Client: My target is a type II toxin-antitoxin system toxin of the RelE/ParE family, from Bacteroidota.

Target sequence: MALNIEWTSEAEEQLDNIIKYLEANFTDKEIRDFFSKLETGIEIISRKPLQQKRSTRKTETHEYQVSPQTTLFYSFDNTTATILVLWSNRMNPDKLK

Starting nanobody: EVQLVESGGGLVQPGGSLRLSCAASGRTASIQVMAWFRQAPGQEREFVAGIKWYLGNTLYADSVRGRFTNSRDNSKNTLYLQMNSLRAEDTAVYYCAAGYKFRRNISTGESDYGYWGQGTLVTVSS

Backbone model:
Amino acid sequence: MALNIEWTSEAEEQLDNIIKYLEANFTDKEIRDFFSKLETGIEIISRKPLQQKRSTRKTETHEYQVSPQTTLFYSFDNTTATILVLWSNRMNPDKLK
Amino acid sequence: EVQLVESGGGLVQPGGSLRLSCAASGRTASIQVMAWFRQAPGQEREFVAGIKWYLGNTLYADSVRGRFTNSRDNSKNTLYLQMNSLRAEDTAVYYCAAGYKFRRNISTGESDYGYWGQGTLVTVSS
Repeated sequence: MALNIEWTSEAEEQLDNIIKYLEANFTDKEIRDFFSKLETGIEIISRKPLQQKRSTRKTETHEYQVSPQTTLFYSFDNTTATILVLWSNRMNPDKLK
Repeated sequence: EVQLVESGGGLVQPGGSLRLSCAASGRTASIQVMAWFRQAPGQEREFVAGIKWYLGNTLYADSVRGRFTNSRDNSKNTLYLQMNSLRAEDTAVYYCAAGYKFRRNISTGESDYGYWGQGTLVTVSS
């Protein structure tokens, strides 16, 4: 039923950068809240990948808004959703092309 | 930094059970993965079980699959290892380890775990 979730190396690195940013600027509660929202987003993507907004920034991709500051970009096939990019508008906005 | 403190080790008969705990304190919110490793006398330290802290995925070494259960309590920042059907070859010092880098897969290699507890001894003997 639910798709397998995979991550690109780029998405892994971007999450690590977001975590470092959160540690430097926010409390433990805000960090845990971010991961709660990320977990919810991953669950939604695994079950209903087509119901999310198609990306205006990248062809053949979809977006999920994790939080007001963080957007997850993904693609999927019949078995797997692949997390391609995590974008944070509080970090360097020119990283997303 | 994070401090990791294991407890729950002891002497148990073959076929018995023990539950290990690893309490994390300090920089705990950013932990991405935690694992148990063990080292028997004269052996290299080996992976036992790992868990992604937030996503909850688990991985077990083949030698313990079906007998050991890894779990976590986020409200207490504590990792547990329930060990059932214990055998003499499970005798070892058990270490809790934590990693801060996010990886899609749980690593079985020590080098991906930057922080370690002091260990708790488990002896399985009649």

Where is the site?

Consultant: The nanobody is modelled against a mostly helical surface beside a strand, with hydrophobic target residues such as Trp7, Ile19 and Phe35 among charged ones. Structures and binding changes alike come from computer predictions, not laboratory measurements. Numbering is sequential along each chain, with no antibody scheme.

Client: Characterise the outcome of editing the nanobody's alanine 29 to tryptophan and serine 30 to tyrosine.

Consultant: Greatly impaired predicted binding. In CDR1, Ala29 nestles against the target's Asp28, Ile31 and Arg32, while Ser30 hydrogen-bonds to its Glu23. The variant has no reliable placement. Two large rings may crowd this spot, but their effects can't be separated.

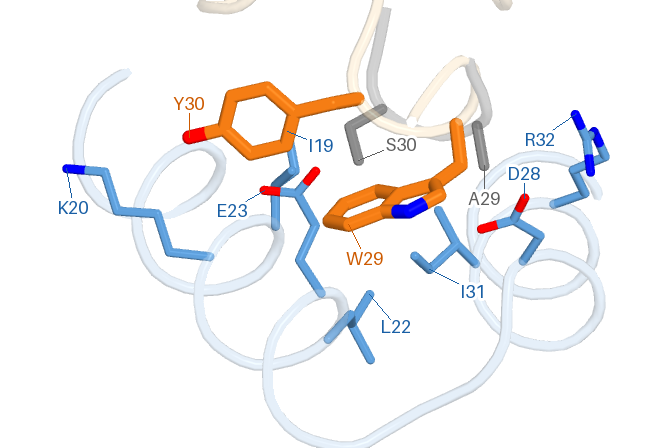
Alanine 29 to tryptophan and serine 30 to tyrosine, overlaid on the earlier pose near target Glu23, Asp28 and Arg32, with old side chains gray, new ones orange and target residues blue. These views use one predicted model apiece and draw its polar contacts as dashes; the text goes by what most predictions agree on, which may be fewer bonds.

Client: Glutamine 32 to asparagine: good idea or bad?

Consultant: Bad idea; predicted binding drops sharply. Gln32 in CDR1 lies against the target's Ile19 and Phe35. Asparagine keeps the amide but is one carbon shorter, so lost reach may explain why no convincing complex emerges.

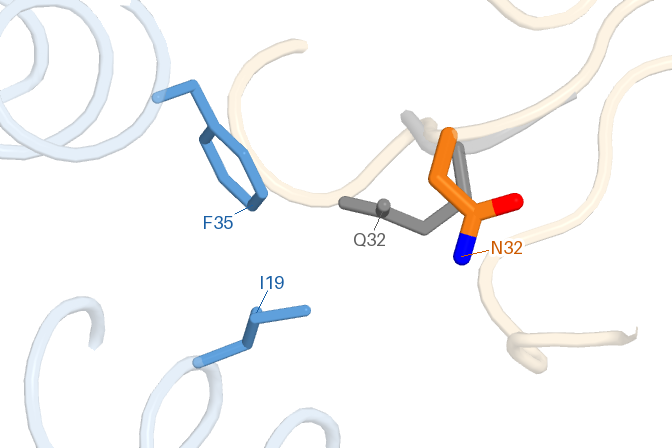
Glutamine 32 to asparagine, overlaid on the earlier pose beside target Ile19 and Phe35.

Client: What is your best estimate for threonine 28 to isoleucine with arginine 103 to leucine?

Consultant: It weakens binding greatly, by this estimate, leaving the pose uncertain. Isoleucine lacks the hydroxyl with which CDR1's Thr28 bonds to target Arg32. In CDR3, leucine removes a positive charge that grazes target Glu12 and Asp16. Either loss could matter.

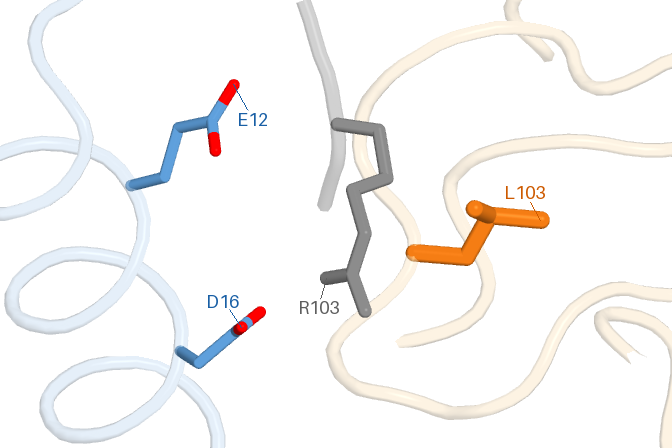
Arginine 103 to leucine, overlaid on the earlier pose near target Glu12 and Asp16.

Client: What comes of arginine 27 to lysine with threonine 28 to glutamate?

Consultant: Much poorer predicted binding, with no dependable pose. These CDR1 residues originally make a salt bridge to target Glu23 and a hydrogen bond to target Arg32, respectively. Lysine offers fewer hydrogen-bond donors, and glutamate may be repelled by the target's Asp28, though neither edit is isolated.

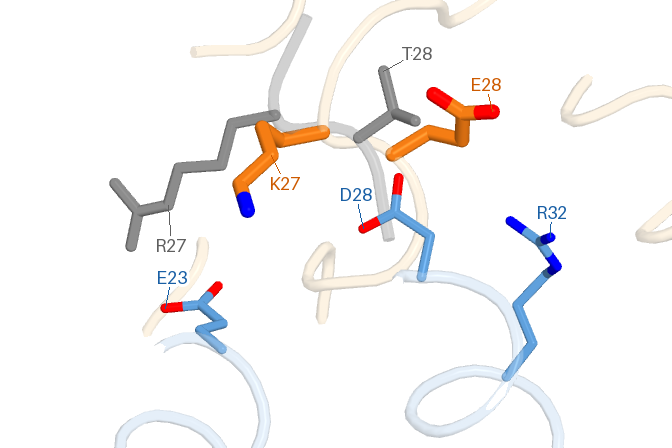
Arginine 27 to lysine and threonine 28 to glutamate, with target Glu23, Asp28 and Arg32.

Client: Is serine 30 to valine with leucine 55 to phenylalanine a good idea?

Consultant: Yes, predicted affinity rises, and this becomes the current lead. In CDR2, Leu55 only brushes target Glu39, whereas Phe55 rests against Leu38 and Glu39 and bonds to the latter through its backbone. Val30 loses serine's hydrogen bond but still touches target Glu23. The binder's Arg27 also moves its salt bridge from target Glu23 to Asp28 and bonds to the backbone of Glu23 and Phe26. Fuller packing plausibly helps, but the edits share the credit.

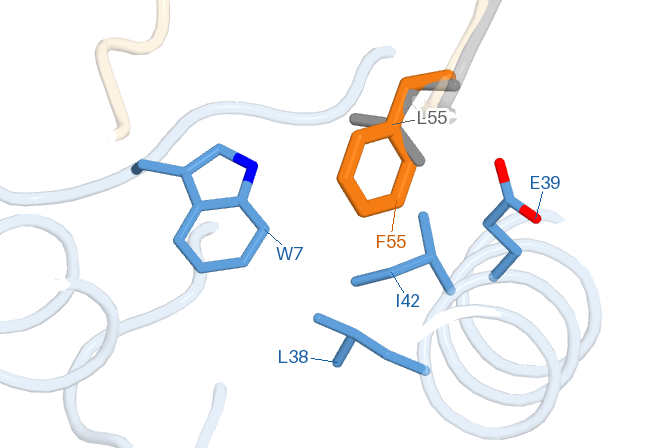
Leucine 55 to phenylalanine, with target Trp7, Leu38, Glu39 and Ile42.

Client: Building on that, does tyrosine 100 to glutamine strengthen, weaken or preserve binding?

Consultant: Preserves it, by this estimate. Tyr100 in CDR3 skims the target's Asp16 and Ile19. Glutamine adds a hydrogen bond to target Glu23, perhaps merely replacing one with water. The edit isn't kept.

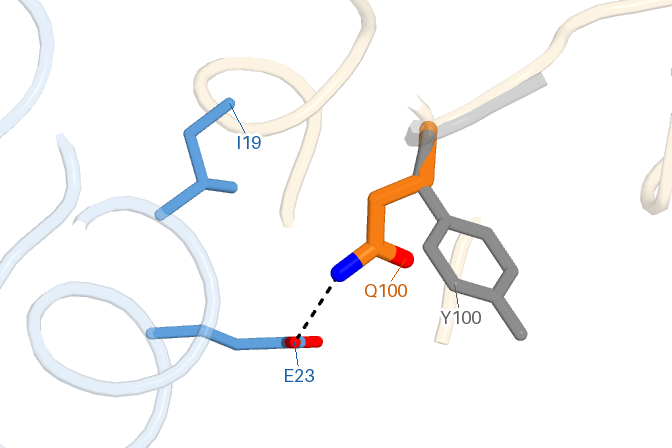
Tyrosine 100 to glutamine, with target Ile19 and Glu23.

Client: Characterise tyrosine 54 to phenylalanine.

Consultant: Severely impaired binding is predicted. Tyr54 in CDR2 leans on the target's Phe35 and Glu39, and without its hydroxyl the nanobody can't be placed confidently. Those contacts don't explain so large a loss.

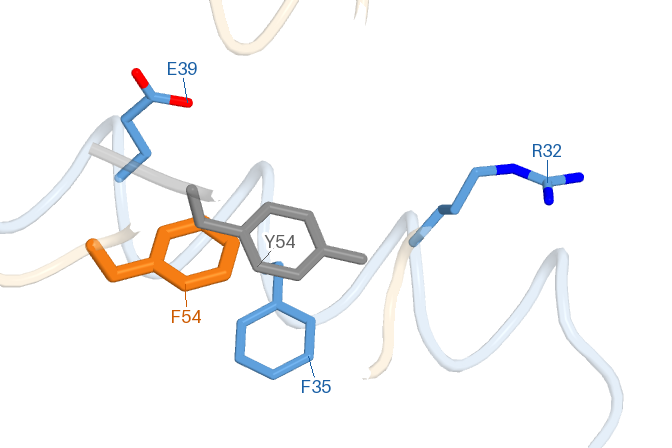
Tyrosine 54 to phenylalanine, with target Arg32, Phe35 and Glu39.

Client: Arginine 27 to tryptophan with arginine 104 to glutamate: good or bad?

Consultant: Bad; expected binding falls steeply, and no clear pose remains. Tryptophan can't keep Arg27's salt bridge to target Asp28. Arg104 in CDR3 lies along target Trp7 and pairs with Glu12, which glutamate would probably repel. Both edits may contribute.

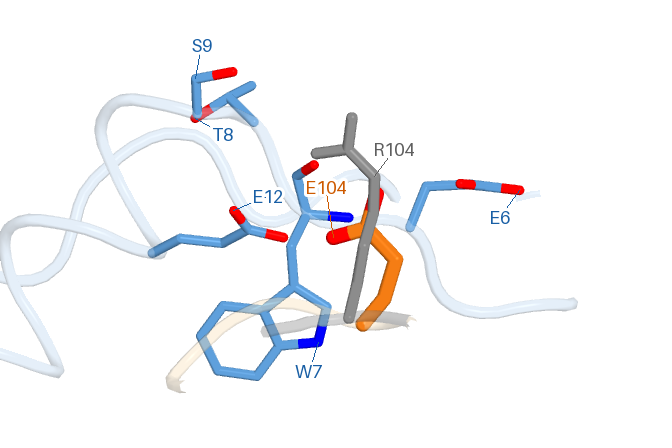
Arginine 104 to glutamate, overlaid on the earlier pose near target Glu6, Trp7 and Glu12.

Client: Your estimate for lysine 52 to glutamine with threonine 108 to serine?

Consultant: Binding is preserved, by this estimate. Neither position, in CDR2 and CDR3 respectively, touches the target consistently before or after. Contacts elsewhere are both gained and lost, and the current lead stays.

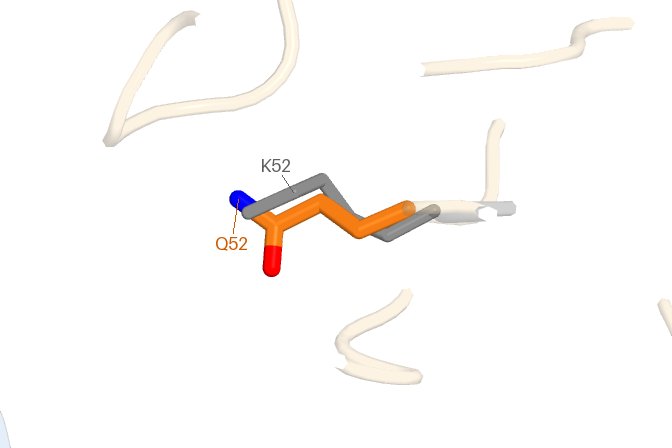
Lysine 52 to glutamine, with no target residue close enough to draw.

Client: How does lysine 101 to leucine fare?

Consultant: Predicted binding is impaired. Lys101 in CDR3 hardly reaches target Asp16, while leucine presses against it. Covering a carboxylate with a greasy group, and losing a nearby positive charge, is probably unfavorable.

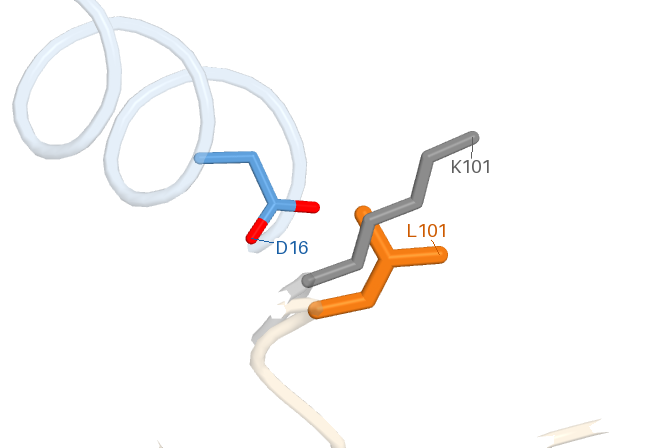
Lysine 101 to leucine, beside target Asp16.

Client: Is lysine 101 to arginine with arginine 103 to tyrosine worthwhile?

Consultant: No, modelled binding drops. Arg101 makes closer contact with target Asp16, but the current lead's salt bridge from Arg103 to that aspartate disappears, and Tyr103 only grazes target Glu12. The lost bridge is a plausible cause, though not an isolated one.

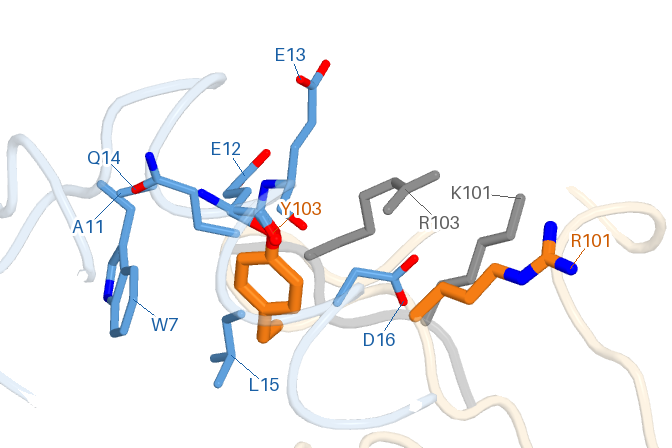
Lysine 101 to arginine and arginine 103 to tyrosine, near target Glu12 and Asp16.

Client: What would you expect from phenylalanine 102 to histidine?

Consultant: Far weaker binding, by this estimate. Phe102 in CDR3 sits against the target's Trp7, Glu12 and Leu15. Histidine keeps the backbone hydrogen bond to target Asp16 but loses the Glu12 contact, and the binder's Arg104 loses its salt bridge there too. A smaller, more polar ring seems to suit this largely hydrophobic patch poorly.

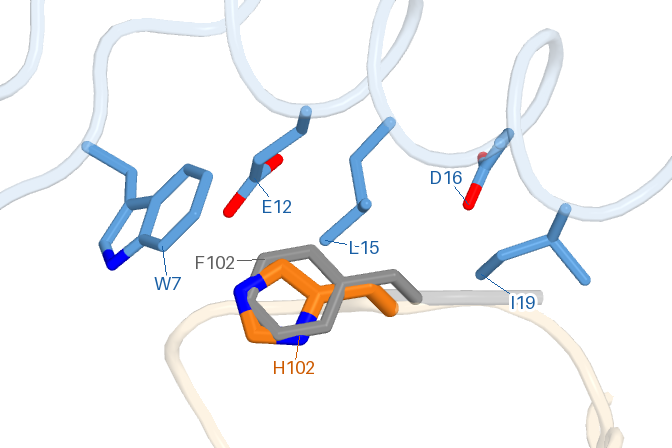
Phenylalanine 102 to histidine, with target Trp7, Glu12, Leu15 and Asp16.

Client: Describe the outcome of arginine 27 to tyrosine.

Consultant: Greatly impaired predicted binding, without a trustworthy pose. Arg27 bonds to the target's backbone at Glu23 and Phe26 while pairing with Asp28. Tyrosine has neither the charge nor the multiple donors, which likely explains the loss.

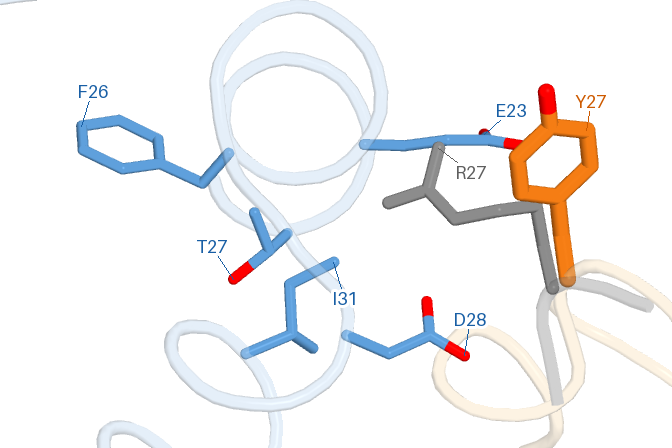
Arginine 27 to tyrosine, overlaid on the earlier pose near target Glu23, Phe26 and Asp28.

Client: Phenylalanine 55 to valine: good idea or bad?

Consultant: Bad idea; computed binding plunges, and the placement becomes unreliable. Valine is probably too short to cover target Leu38 and Glu39 as the ring does. This suggests Phe55 matters in its own right.

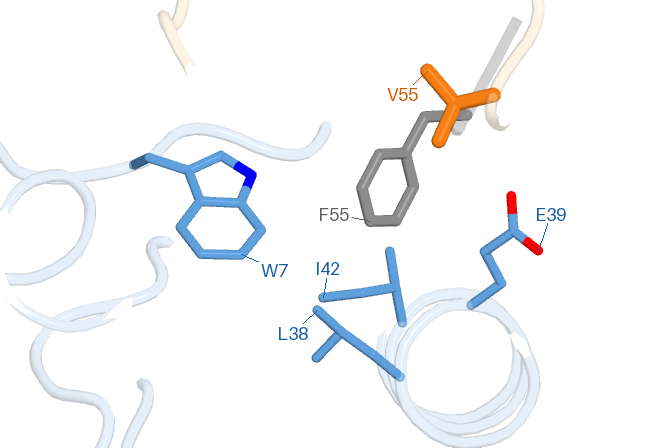
Phenylalanine 55 to valine, overlaid on the earlier pose near target Leu38, Glu39 and Ile42.

Client: Does tyrosine 100 to aspartate strengthen, weaken or preserve binding?

Consultant: Preserves it, by this estimate. Tyrosine's faint contacts with target Asp16 and Ile19 vanish, and the binder's Lys101 comes near the like-charged target Lys20, at no evident cost. Position 100 appears tolerant, and the current lead stands.

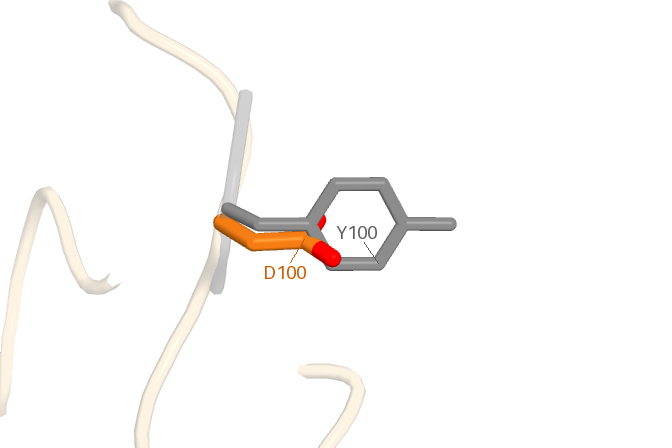
Tyrosine 100 to aspartate, with no target residue near enough to show.

Client: Characterise arginine 104 to glutamine.

Consultant: Improved predicted binding, so this becomes the current lead. Gln104 still lies against target Trp7 and bonds to its backbone, and its own backbone still bonds to target Glu12. A neutral hydrogen bond replaces the salt bridge to Glu12. Charge seems dispensable here, and an amide may be easier to remove from water, though the contacts alone don't explain the gain.

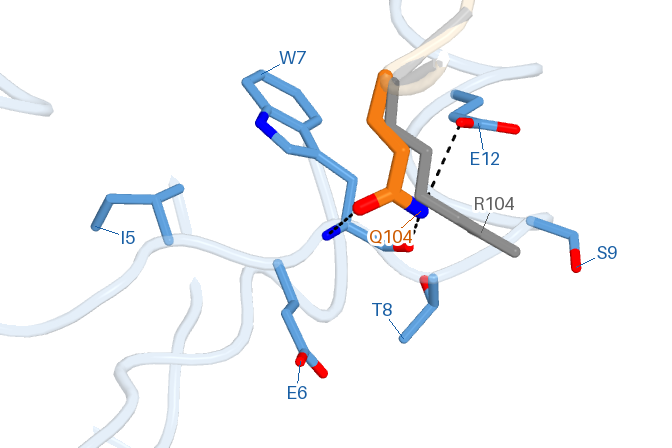
Arginine 104 to glutamine, with target Glu6, Trp7 and Glu12.

Client: Alanine 29 to glycine with glycine 99 to serine: good or bad?

Consultant: Neither, really. Predicted binding holds steady, and the edits aren't kept. Gly29 retains the backbone hydrogen bond to target Asp28 but loses alanine's packing, while position 99 in CDR3 makes no lasting contact either way. New contacts from the binder's Val30 to target Ile31, and its Tyr100 to target Glu23, may compensate.

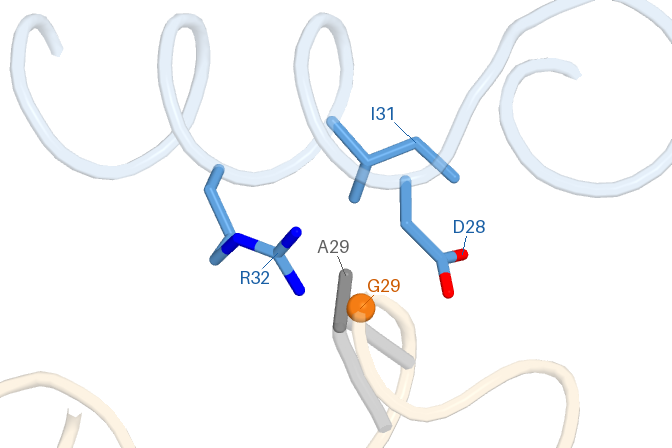
Alanine 29 to glycine, with target Asp28, Ile31 and Arg32.

Client: Which design is best overall?

Consultant: The one carrying serine 30 to valine, leucine 55 to phenylalanine and arginine 104 to glutamine. Its predicted binding is far better than the starting nanobody's, with moderate confidence in the interface.

Final sequence: EVQLVESGGGLVQPGGSLRLSCAASGRTAVIQVMAWFRQAPGQEREFVAGIKWYFGNTLYADSVRGRFTNSRDNSKNTLYLQMNSLRAEDTAVYYCAAGYKFRQNISTGESDYGYWGQGTLVTVSS

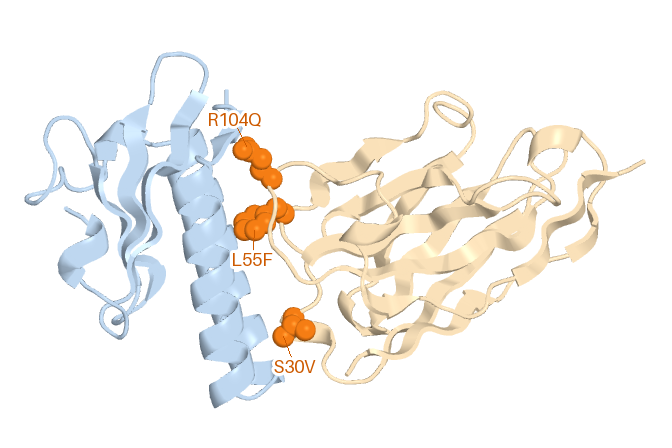
The final complex, with the target pale blue, the binder pale orange and side chains that differ from the start as orange spheres.

Client: So what does this target want from a binder?

Consultant: The predictions favor aromatic rings on its hydrophobic patches: binder Phe102 on target Trp7 and Leu15, Tyr54 on target Phe35, and Phe55 on target Leu38 and Ile42.

Around these, they favor well-matched polar groups. Binder Arg27 pairs with target Asp28 and bonds to nearby backbone, and Arg103 pairs with target Asp16. Binder Thr28 and framework Asn77 bond to target Arg32, Gln32 reaches target Ile19 and Phe35, and neutral Gln104 engages target Trp7 and Glu12.

They disfavor shortening binder residues 32 or 55, removing Tyr54's hydroxyl, and placing an aromatic at 27, leucine at 101 or histidine at 102. Bulky rings at 29 and 30 and acids at 28 or 104 also look risky, though that evidence comes from paired edits. Positions 52, 99, 100 and 108 tolerate the substitutions tried, without predicted gain.